Substitutions in a nanobody modelled against a bacterial SpoVT-AbrB domain protein

The starting design was a nanobody (VHH) of 126 residues that could not be placed with confidence on its target, a bacterial SpoVT-AbrB domain-containing protein. Every structure and effect described here came from a computed prediction of the interface, not from measurement.

Target sequence: MTSLPSKYMEYFAGTGPKEGSLAVDPGWFQLWAPDEIVGLNESYKVSEYAVGFVGFGSSGGGEMLAFDQLARVFMLPFVGMSPQYARLVAESWDEFVAKIEK

Starting nanobody: EVQLVESGGGLVQAGDSLRLSCTASGRNFRAKPHAWFRQAPGKEREFVSVIRVAMGYRDYADSVRGRFSISADSAKNTVYLQMNSLKPEDTAVYYCAVSDEPFLLGRIEEEDYDHWGQGTQVTVSS

Predicted complex (target, then binder):
Amino acid sequence: MTSLPSKYMEYFAGTGPKEGSLAVDPGWFQLWAPDEIVGLNESYKVSEYAVGFVGFGSSGGGEMLAFDQLARVFMLPFVGMSPQYARLVAESWDEFVAKIEK
Amino acid sequence: EVQLVESGGGLVQAGDSLRLSCTASGRNFRAKPHAWFRQAPGKEREFVSVIRVAMGYRDYADSVRGRFSISADSAKNTVYLQMNSLKPEDTAVYYCAVSDEPFLLGRIEEEDYDHWGQGTQVTVSS
């Protein structure tokens, strides 16, 4: 399995919010703990339904947050999950964090 | 095998609050839909609320929206139903349920759920 970006790991280990508002769609985020990522990706069959993506969180509104192979951040629907429905949220983890509202 | 144990039922007066708990014994707690249903005397069992922790998703029947709140403690494999502003029509046996299928859409029908608790009685007097 492709590993998570190191900056995600560092962020989660720090004091930043693991859930909150976003300045862009989907408007909300909830992060999955790194030790849950493999199990949740297996449960949702992410590698089967969305080849090239690793899920790391949710919007609370039916969208999964995921990294692609270039560590860009996308949102994909949980129901009907497919790469063709992926929508870009941020070009990198750092850009995603910059979109978190205080 | 998944086993579900409800607790917290009882007799209360209208306007009171009560919190139900449901402890699950299976794997993949955070991915699976966990729901509450209820059955009043002489009526069919009806959907009350559902939570999907990993999706950050919650939903409620219209009759309880704004009064009931579903939550979970994943460390304890436990789902809670906080019932506020209780009414006599909330009197029922409350059941928790879990589905083995994490992708189940809708999740408001009895047949969507694979495992059920034995139920806990909630009685609301006027």

Residues are numbered sequentially along each chain, not by an antibody scheme. Each step was made from, and compared with, the best design so far, called the reference.

The first step combined p.Arg30Lys+p.Arg52Leu+p.Ala54Val, and computed binding went down. It kept a positive charge in the binder's CDR1 loop, removed one from CDR2 and added a branched side chain nearby. Neither this variant nor the start had a reliable position on the target, so contacts could not explain the difference. The start remained the reference.

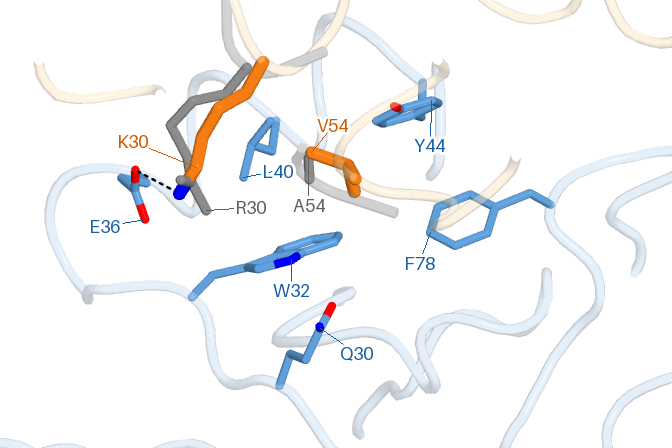
Binder substitutions p.Arg30Lys and p.Ala54Val, with old side chains in gray, new ones in orange, and target residues including Trp32, Glu36, Leu40 and Tyr44 in blue. Only one of the repeated predictions is pictured each time, with dashes for its possible hydrogen bonds; the text follows the consensus of the predictions, so the two can differ.

In the second step, p.Arg30Lys was made alone, and the modelled interaction got stronger. The nanobody now took up a defined position, with Lys30 of CDR1 lying against Glu36 on a target helix and forming a salt bridge to it. Arginine can also pair with glutamate, so charge alone did not explain the preference. This variant became the reference, and the comparison implicated one or both CDR2 substitutions in the previous loss.

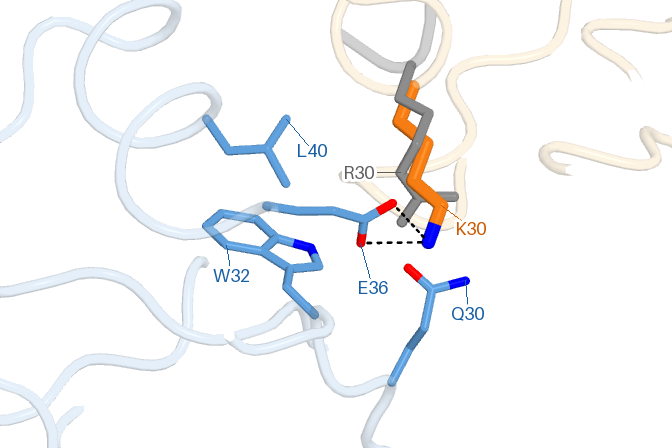
The substitution p.Arg30Lys beside target Gln30, Trp32, Glu36 and Leu40.

With p.Val53Ser+p.Ala54His, the third step, computed binding fell sharply. In the reference CDR2, the backbone of Val53 hydrogen-bonded to target Gln30. Ala54 made backbone hydrogen bonds to target Trp32 and Ser58 while nestling against Trp32, Leu40 and Tyr44. The variant had no dependable placement and was set aside. Histidine was probably too large for the space around alanine, although the serine may have contributed.

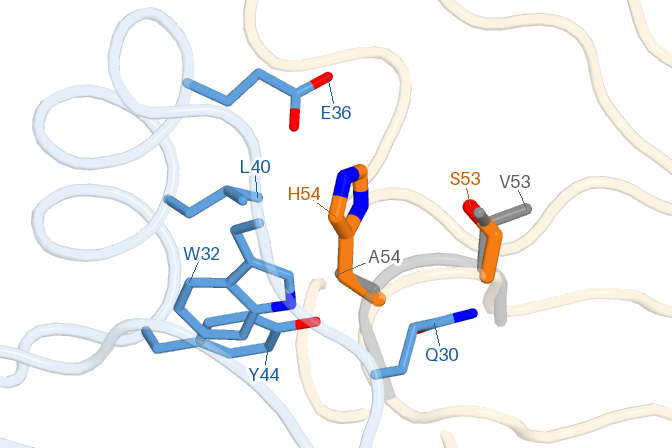
The pair p.Val53Ser+p.Ala54His with target residues including Gln30, Trp32, Leu40 and Tyr44.

The fourth step, p.Gly56Thr+p.Leu105Thr, gave a design expected to be a stronger binder. Gly56 in CDR2 had only grazed target Gln30, Ser58 and Gly60. Threonine, which carries both a hydroxyl and a methyl group, hydrogen-bonded to Gln30 and Ser58 and rested against Gln30 and Gly60. In CDR3, Thr105 gave up most of the leucine's contact with target Val79, and elsewhere binder Met55 lost a backbone hydrogen bond to Ser58. The contacts pointed to Thr56 as the likelier source of the gain, but the two substitutions were not separated. Both were carried forward.

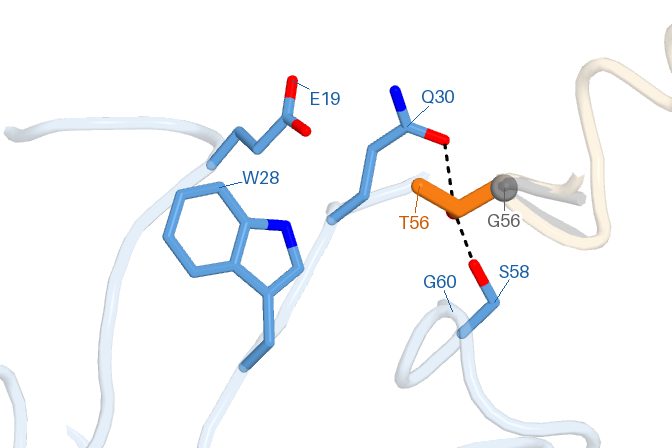
The substitution p.Gly56Thr among target Glu19, Trp28, Gln30, Ser58 and Gly60.

The fifth step introduced p.Lys30Arg+p.Met55Arg+p.Thr56Gly, and the modelled interaction became much weaker. Arg30 preserved the salt bridge to target Glu36, and Arg55 in CDR2 lay against target Tyr44 and Phe78 as methionine had, though it brought a charge to that aromatic surface. Gly56 gave up the threonine's hydrogen bonds and close fit. Any of the three could have contributed to the loss, and none was kept.

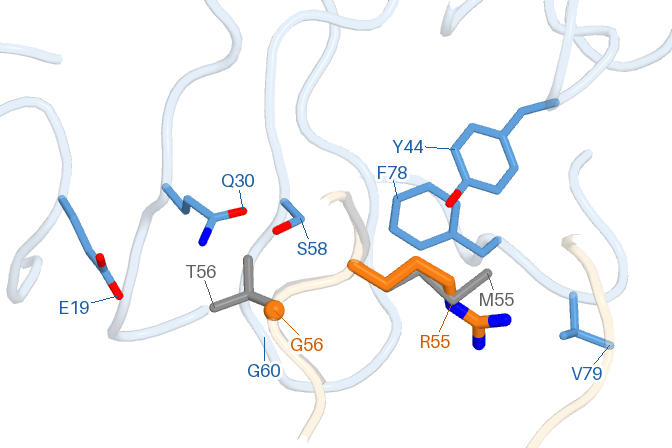
The substitutions p.Met55Arg and p.Thr56Gly with target residues including Gln30, Tyr44, Ser58 and Phe78.

After p.Glu101Asp in the sixth step, computed binding went up. The substitution shortened an acidic CDR3 side chain by one methylene group. Neither residue touched the target consistently, so the contacts did not account for the gain, and an effect on the loop's own shape was only a possibility. Asp101 joined the reference.

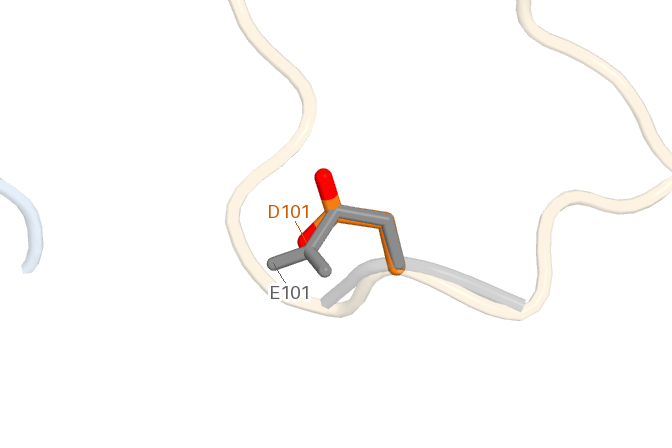
The substitution p.Glu101Asp, with no target residue near enough to be drawn.

The seventh step, p.Val53Ile, left the modelled interaction about the same. Both valine and isoleucine merely brushed target Gln30 from this CDR2 position, so the extra carbon apparently found nothing useful to cover. The reference kept its valine.

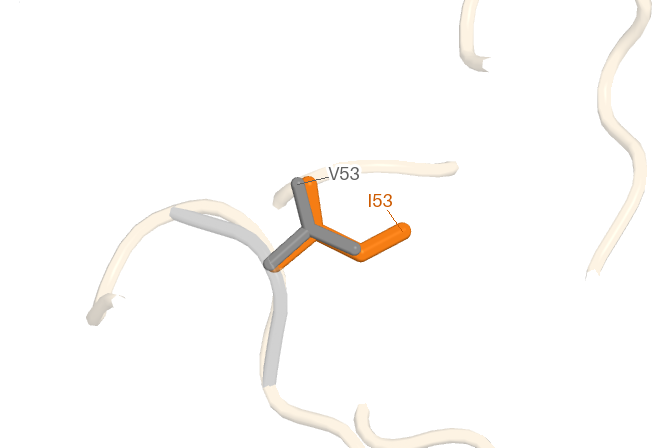
The substitution p.Val53Ile, with no target residue within drawing distance.

The eighth step brought together p.Arg52Gln+p.Val53Ala+p.Glu109Arg, and the result was expected to be a stronger binder. In CDR2, Gln52 lightly touched target Tyr44, whereas arginine had made no lasting contact, and Ala53 still only skimmed target Gln30. Position 109 in CDR3 had no steady partner with either charge. The clearer changes were in CDR1, where Lys30 gained contact with target Leu40 and Ala31 gained a backbone hydrogen bond to Tyr44. This suggested an indirect adjustment in how the nanobody sat, which could not be assigned to any one substitution. All three entered the reference.

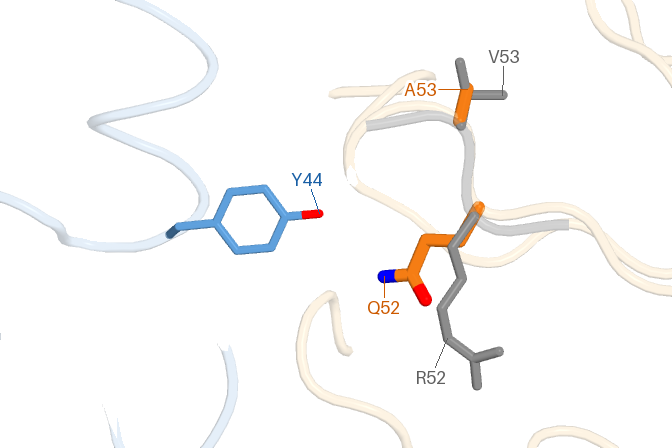
The substitutions p.Arg52Gln and p.Val53Ala near target Tyr44.

In the ninth step, p.Thr56Ser made the modelled interaction weaker. Serine retained the hydrogen bonds to target Gln30 and Ser58 but lost the close fit against Gln30 and Gly60. Because serine is threonine without its methyl group, the comparison suggested that this small piece of packing mattered in addition to the hydroxyl. Thr56 stayed.

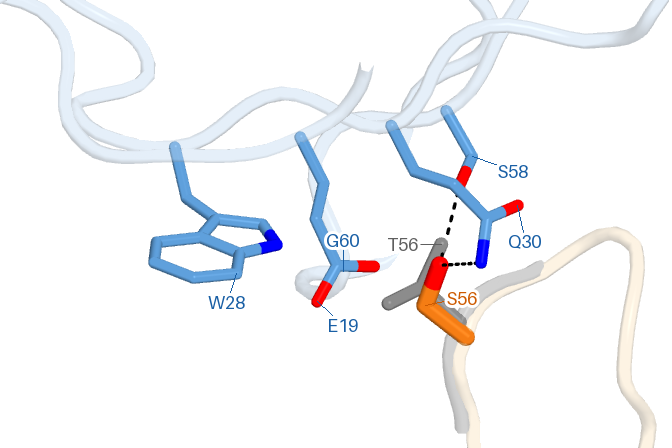
The substitution p.Thr56Ser with target Glu19, Trp28, Gln30, Ser58 and Gly60.

The tenth step was p.Asn28Leu+p.Thr56Tyr, and computed binding dropped steeply. Asn28 in CDR1 had hydrogen-bonded to target Ser43; leucine, whose side chain cannot do so, lay against target Gly39 instead. Tyr56 exchanged the threonine's hydrogen bonds for one to target Glu19 and spread over Glu19, Trp28, Gln30 and Gly60. Binder Ala31 also lost both its hydrogen bond and its packing with target Tyr44. A disturbed CDR1 was a plausible cause, though this step alone could not separate the substitutions. The reference was unchanged.

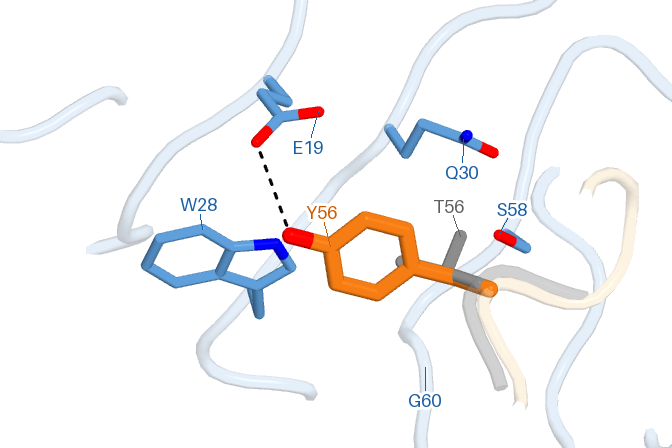
The substitution p.Thr56Tyr with target Glu19, Trp28, Gln30, Ser58 and Gly60.

The design from the eleventh step, p.Gln52Trp, was expected to be a much weaker binder. Glutamine had made only glancing contact with target Tyr44, and tryptophan made no persistent contact at all. So small a difference did not explain so large an effect, though the bulky indole may have crowded the binder's own loops. Gln52 was retained.

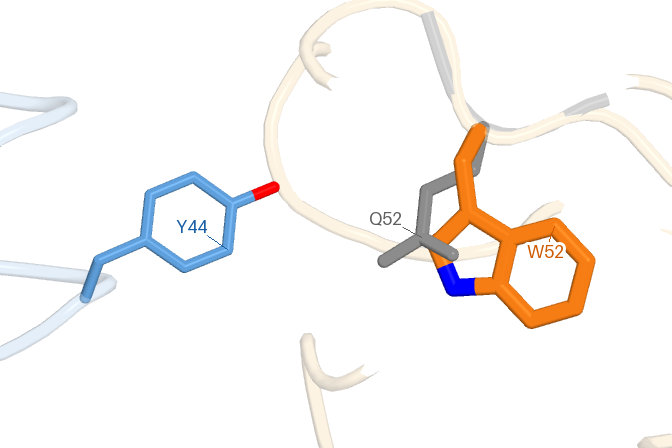
The substitution p.Gln52Trp near target Tyr44.

The twelfth step made p.Thr56Tyr by itself, and computed binding was essentially unchanged. Tyrosine again hydrogen-bonded to target Glu19 and covered Glu19, Trp28, Gln30 and Gly60, while binder Ala53 gained a backbone hydrogen bond to Gln30. These contacts apparently compensated for those of threonine, which stayed in the reference. The result also pointed to p.Asn28Leu, alone or in combination with the tyrosine, as the cause of the loss in the tenth step.

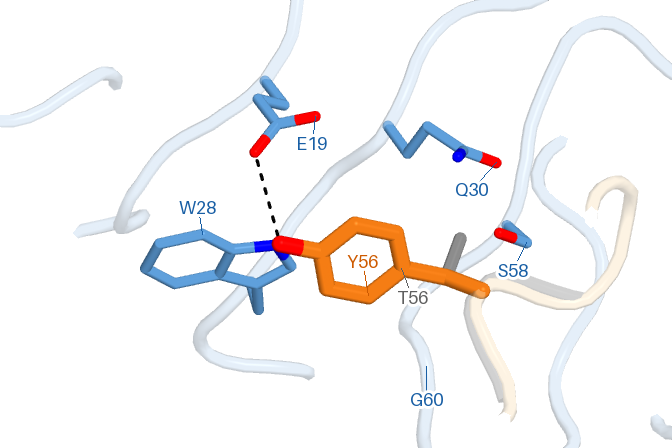
The single substitution p.Thr56Tyr among target Glu19, Trp28, Gln30, Ser58 and Gly60.

With p.Ala31Glu in the thirteenth step, the modelled interaction got far weaker. Ala31 in CDR1 had sat against target Tyr44 and hydrogen-bonded to it through the backbone. With glutamate there, the nanobody could no longer be positioned reliably. A longer, charged side chain probably did not fit so close to the aromatic ring, and alanine was kept.

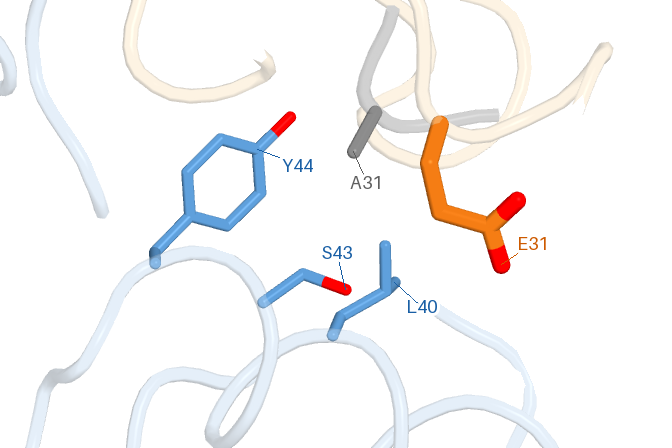
The substitution p.Ala31Glu beside target Leu40, Ser43 and Tyr44.

The fourteenth step, p.Asn28Ile+p.Pro102Lys, lowered computed binding greatly. Ile28 lost the hydrogen bond to target Ser43 and found no stable replacement. In CDR3, Pro102 had rested on target Tyr44, whereas lysine lay against Ser43. Other binder residues were affected too: Ala31 and Ala54 lost backbone hydrogen bonds to Tyr44 and Ser58, respectively, and Phe103 left target Tyr49, although Met55 gained a backbone bond to Ser58. The loss resembled the earlier one with a nonpolar residue at position 28, but the lysine may have shared responsibility. Neither substitution was adopted.

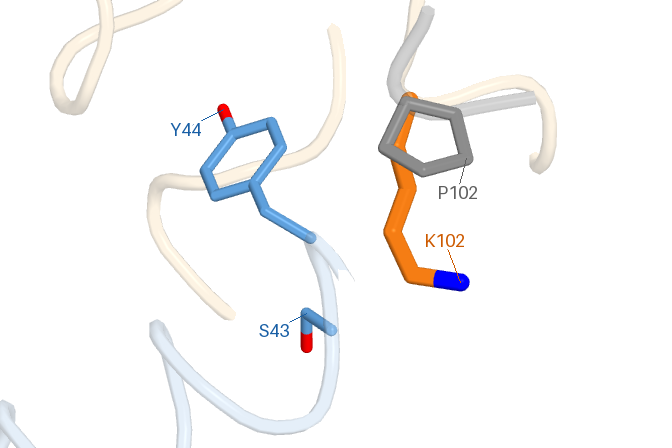
The substitution p.Pro102Lys beside target Ser43 and Tyr44.

In the fifteenth step, p.Thr56Ile produced a design expected to be a weaker binder. Isoleucine is branched like threonine but has no hydroxyl, and it touched target Gln30, Ser58 and Gly60 without hydrogen-bonding to them. Binder Ala54 also lost contact with target Leu40. A new salt bridge from binder Arg27 to target Glu42 and a backbone hydrogen bond from binder Met55 to Ser58 did not make up the difference. Together with the serine and tyrosine variants, this suggested that position 56 did best with both packing and a hydrogen bond. Threonine remained.

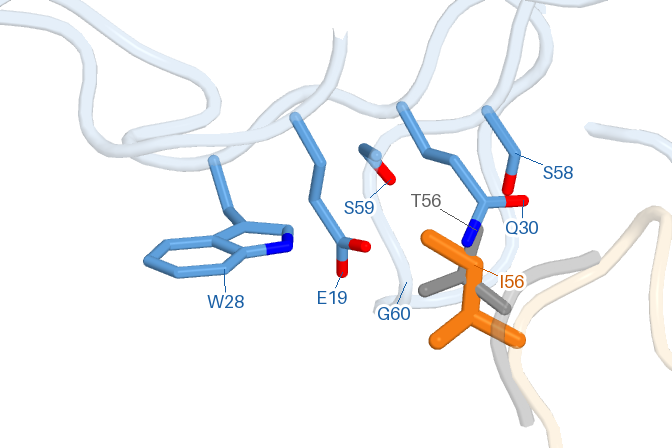
The substitution p.Thr56Ile with target residues including Gln30, Ser58, Ser59 and Gly60.

The sixteenth step paired p.Gln52Met+p.Pro102Gln, and the modelled interaction held about level. Met52 had no regular contact with the target. Gln102 preserved the proline's contact with target Tyr44, touched Ser43 as well and hydrogen-bonded to the Ser43 backbone, while binder Ala31 lost its backbone bond to Tyr44. Gains and losses may have cancelled, and the reference stood.

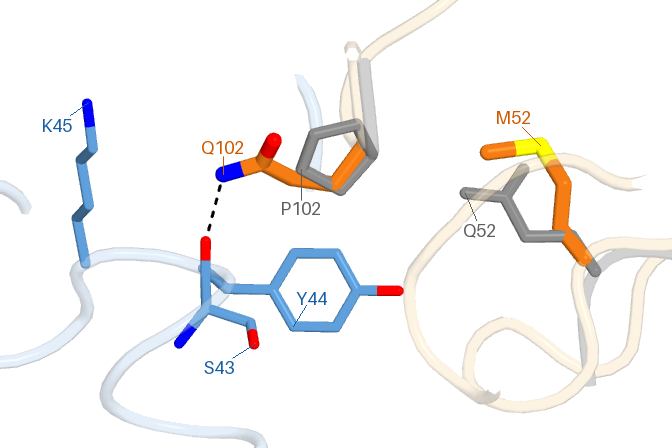
The pair p.Gln52Met+p.Pro102Gln with target Ser43, Tyr44 and Lys45.

After p.Ala54Ile in the seventeenth step, computed binding went far down. Alanine had fitted against target Trp32, Leu40 and Tyr44, with its backbone bonded to Trp32 and Ser58, whereas the isoleucine variant yielded no trustworthy arrangement of the complex. This single substitution supported what the valine and histidine combinations had hinted at: the site probably had little room beyond a methyl group. Ala54 was retained.

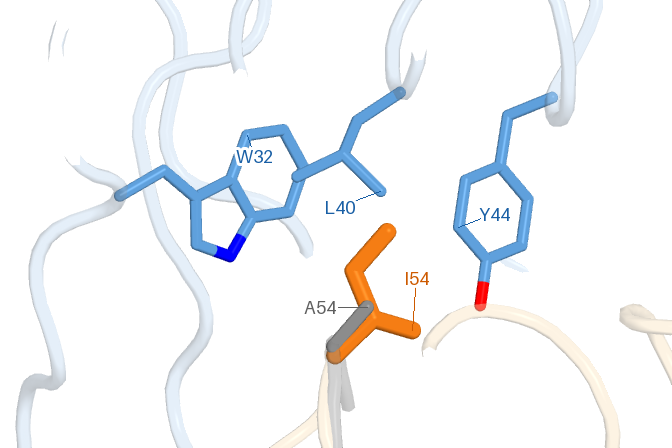
The substitution p.Ala54Ile beside target Trp32, Leu40 and Tyr44.

The best design overall was the reference established in the eighth step, which differed from the start by p.Arg30Lys+p.Arg52Gln+p.Val53Ala+p.Gly56Thr+p.Glu101Asp+p.Leu105Thr+p.Glu109Arg. It had a confidently predicted interface and was expected to be a much stronger binder than the starting nanobody.

Final nanobody: EVQLVESGGGLVQAGDSLRLSCTASGRNFKAKPHAWFRQAPGKEREFVSVIQAAMTYRDYADSVRGRFSISADSAKNTVYLQMNSLKPEDTAVYYCAVSDDPFLTGRIREEDYDHWGQGTQVTVSS

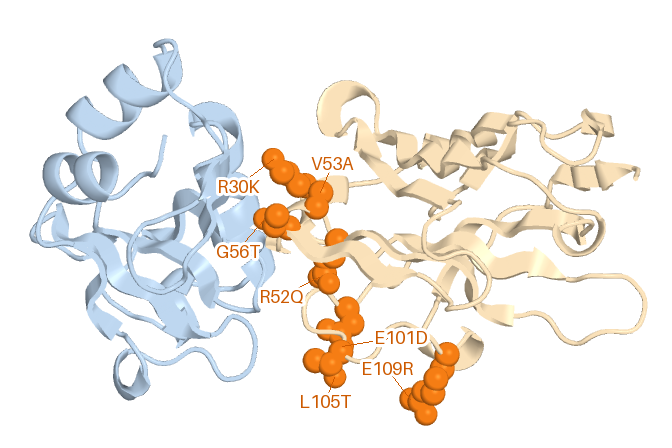
The whole final complex, with the target in pale blue, the binder in pale orange and the side chains that differ from the start as orange spheres.

The predictions favored a binder that gathered all three loops around target Tyr44 with small or nonpolar side chains. Binder Ala31 and Pro102 lay against that tyrosine, and Ala54 fitted between it and target Trp32 and Leu40. Met55 and Phe103 extended the contact to target Phe78, with Phe103 also reaching Tyr49. Polar contacts flanked this patch: asparagine at binder position 28 for target Ser43, lysine at 30 for target Glu36, and at 56 a side chain able both to pack and to hydrogen-bond, with threonine and tyrosine about equal. Aspartate was preferred to glutamate at 101 for reasons the contacts did not reveal.

The predictions disfavored larger side chains at binder position 54, glutamate at 31, tryptophan at 52, and residues at 56 that offered only packing or only hydrogen bonds. Nonpolar replacements at 28 also appeared costly, while arginine at 55 and lysine at 102 were suspect but seen only in combinations. The favored pattern was a close fit on the target's aromatic surface, with alanines at the apparently tight positions and matched polar groups around the edge.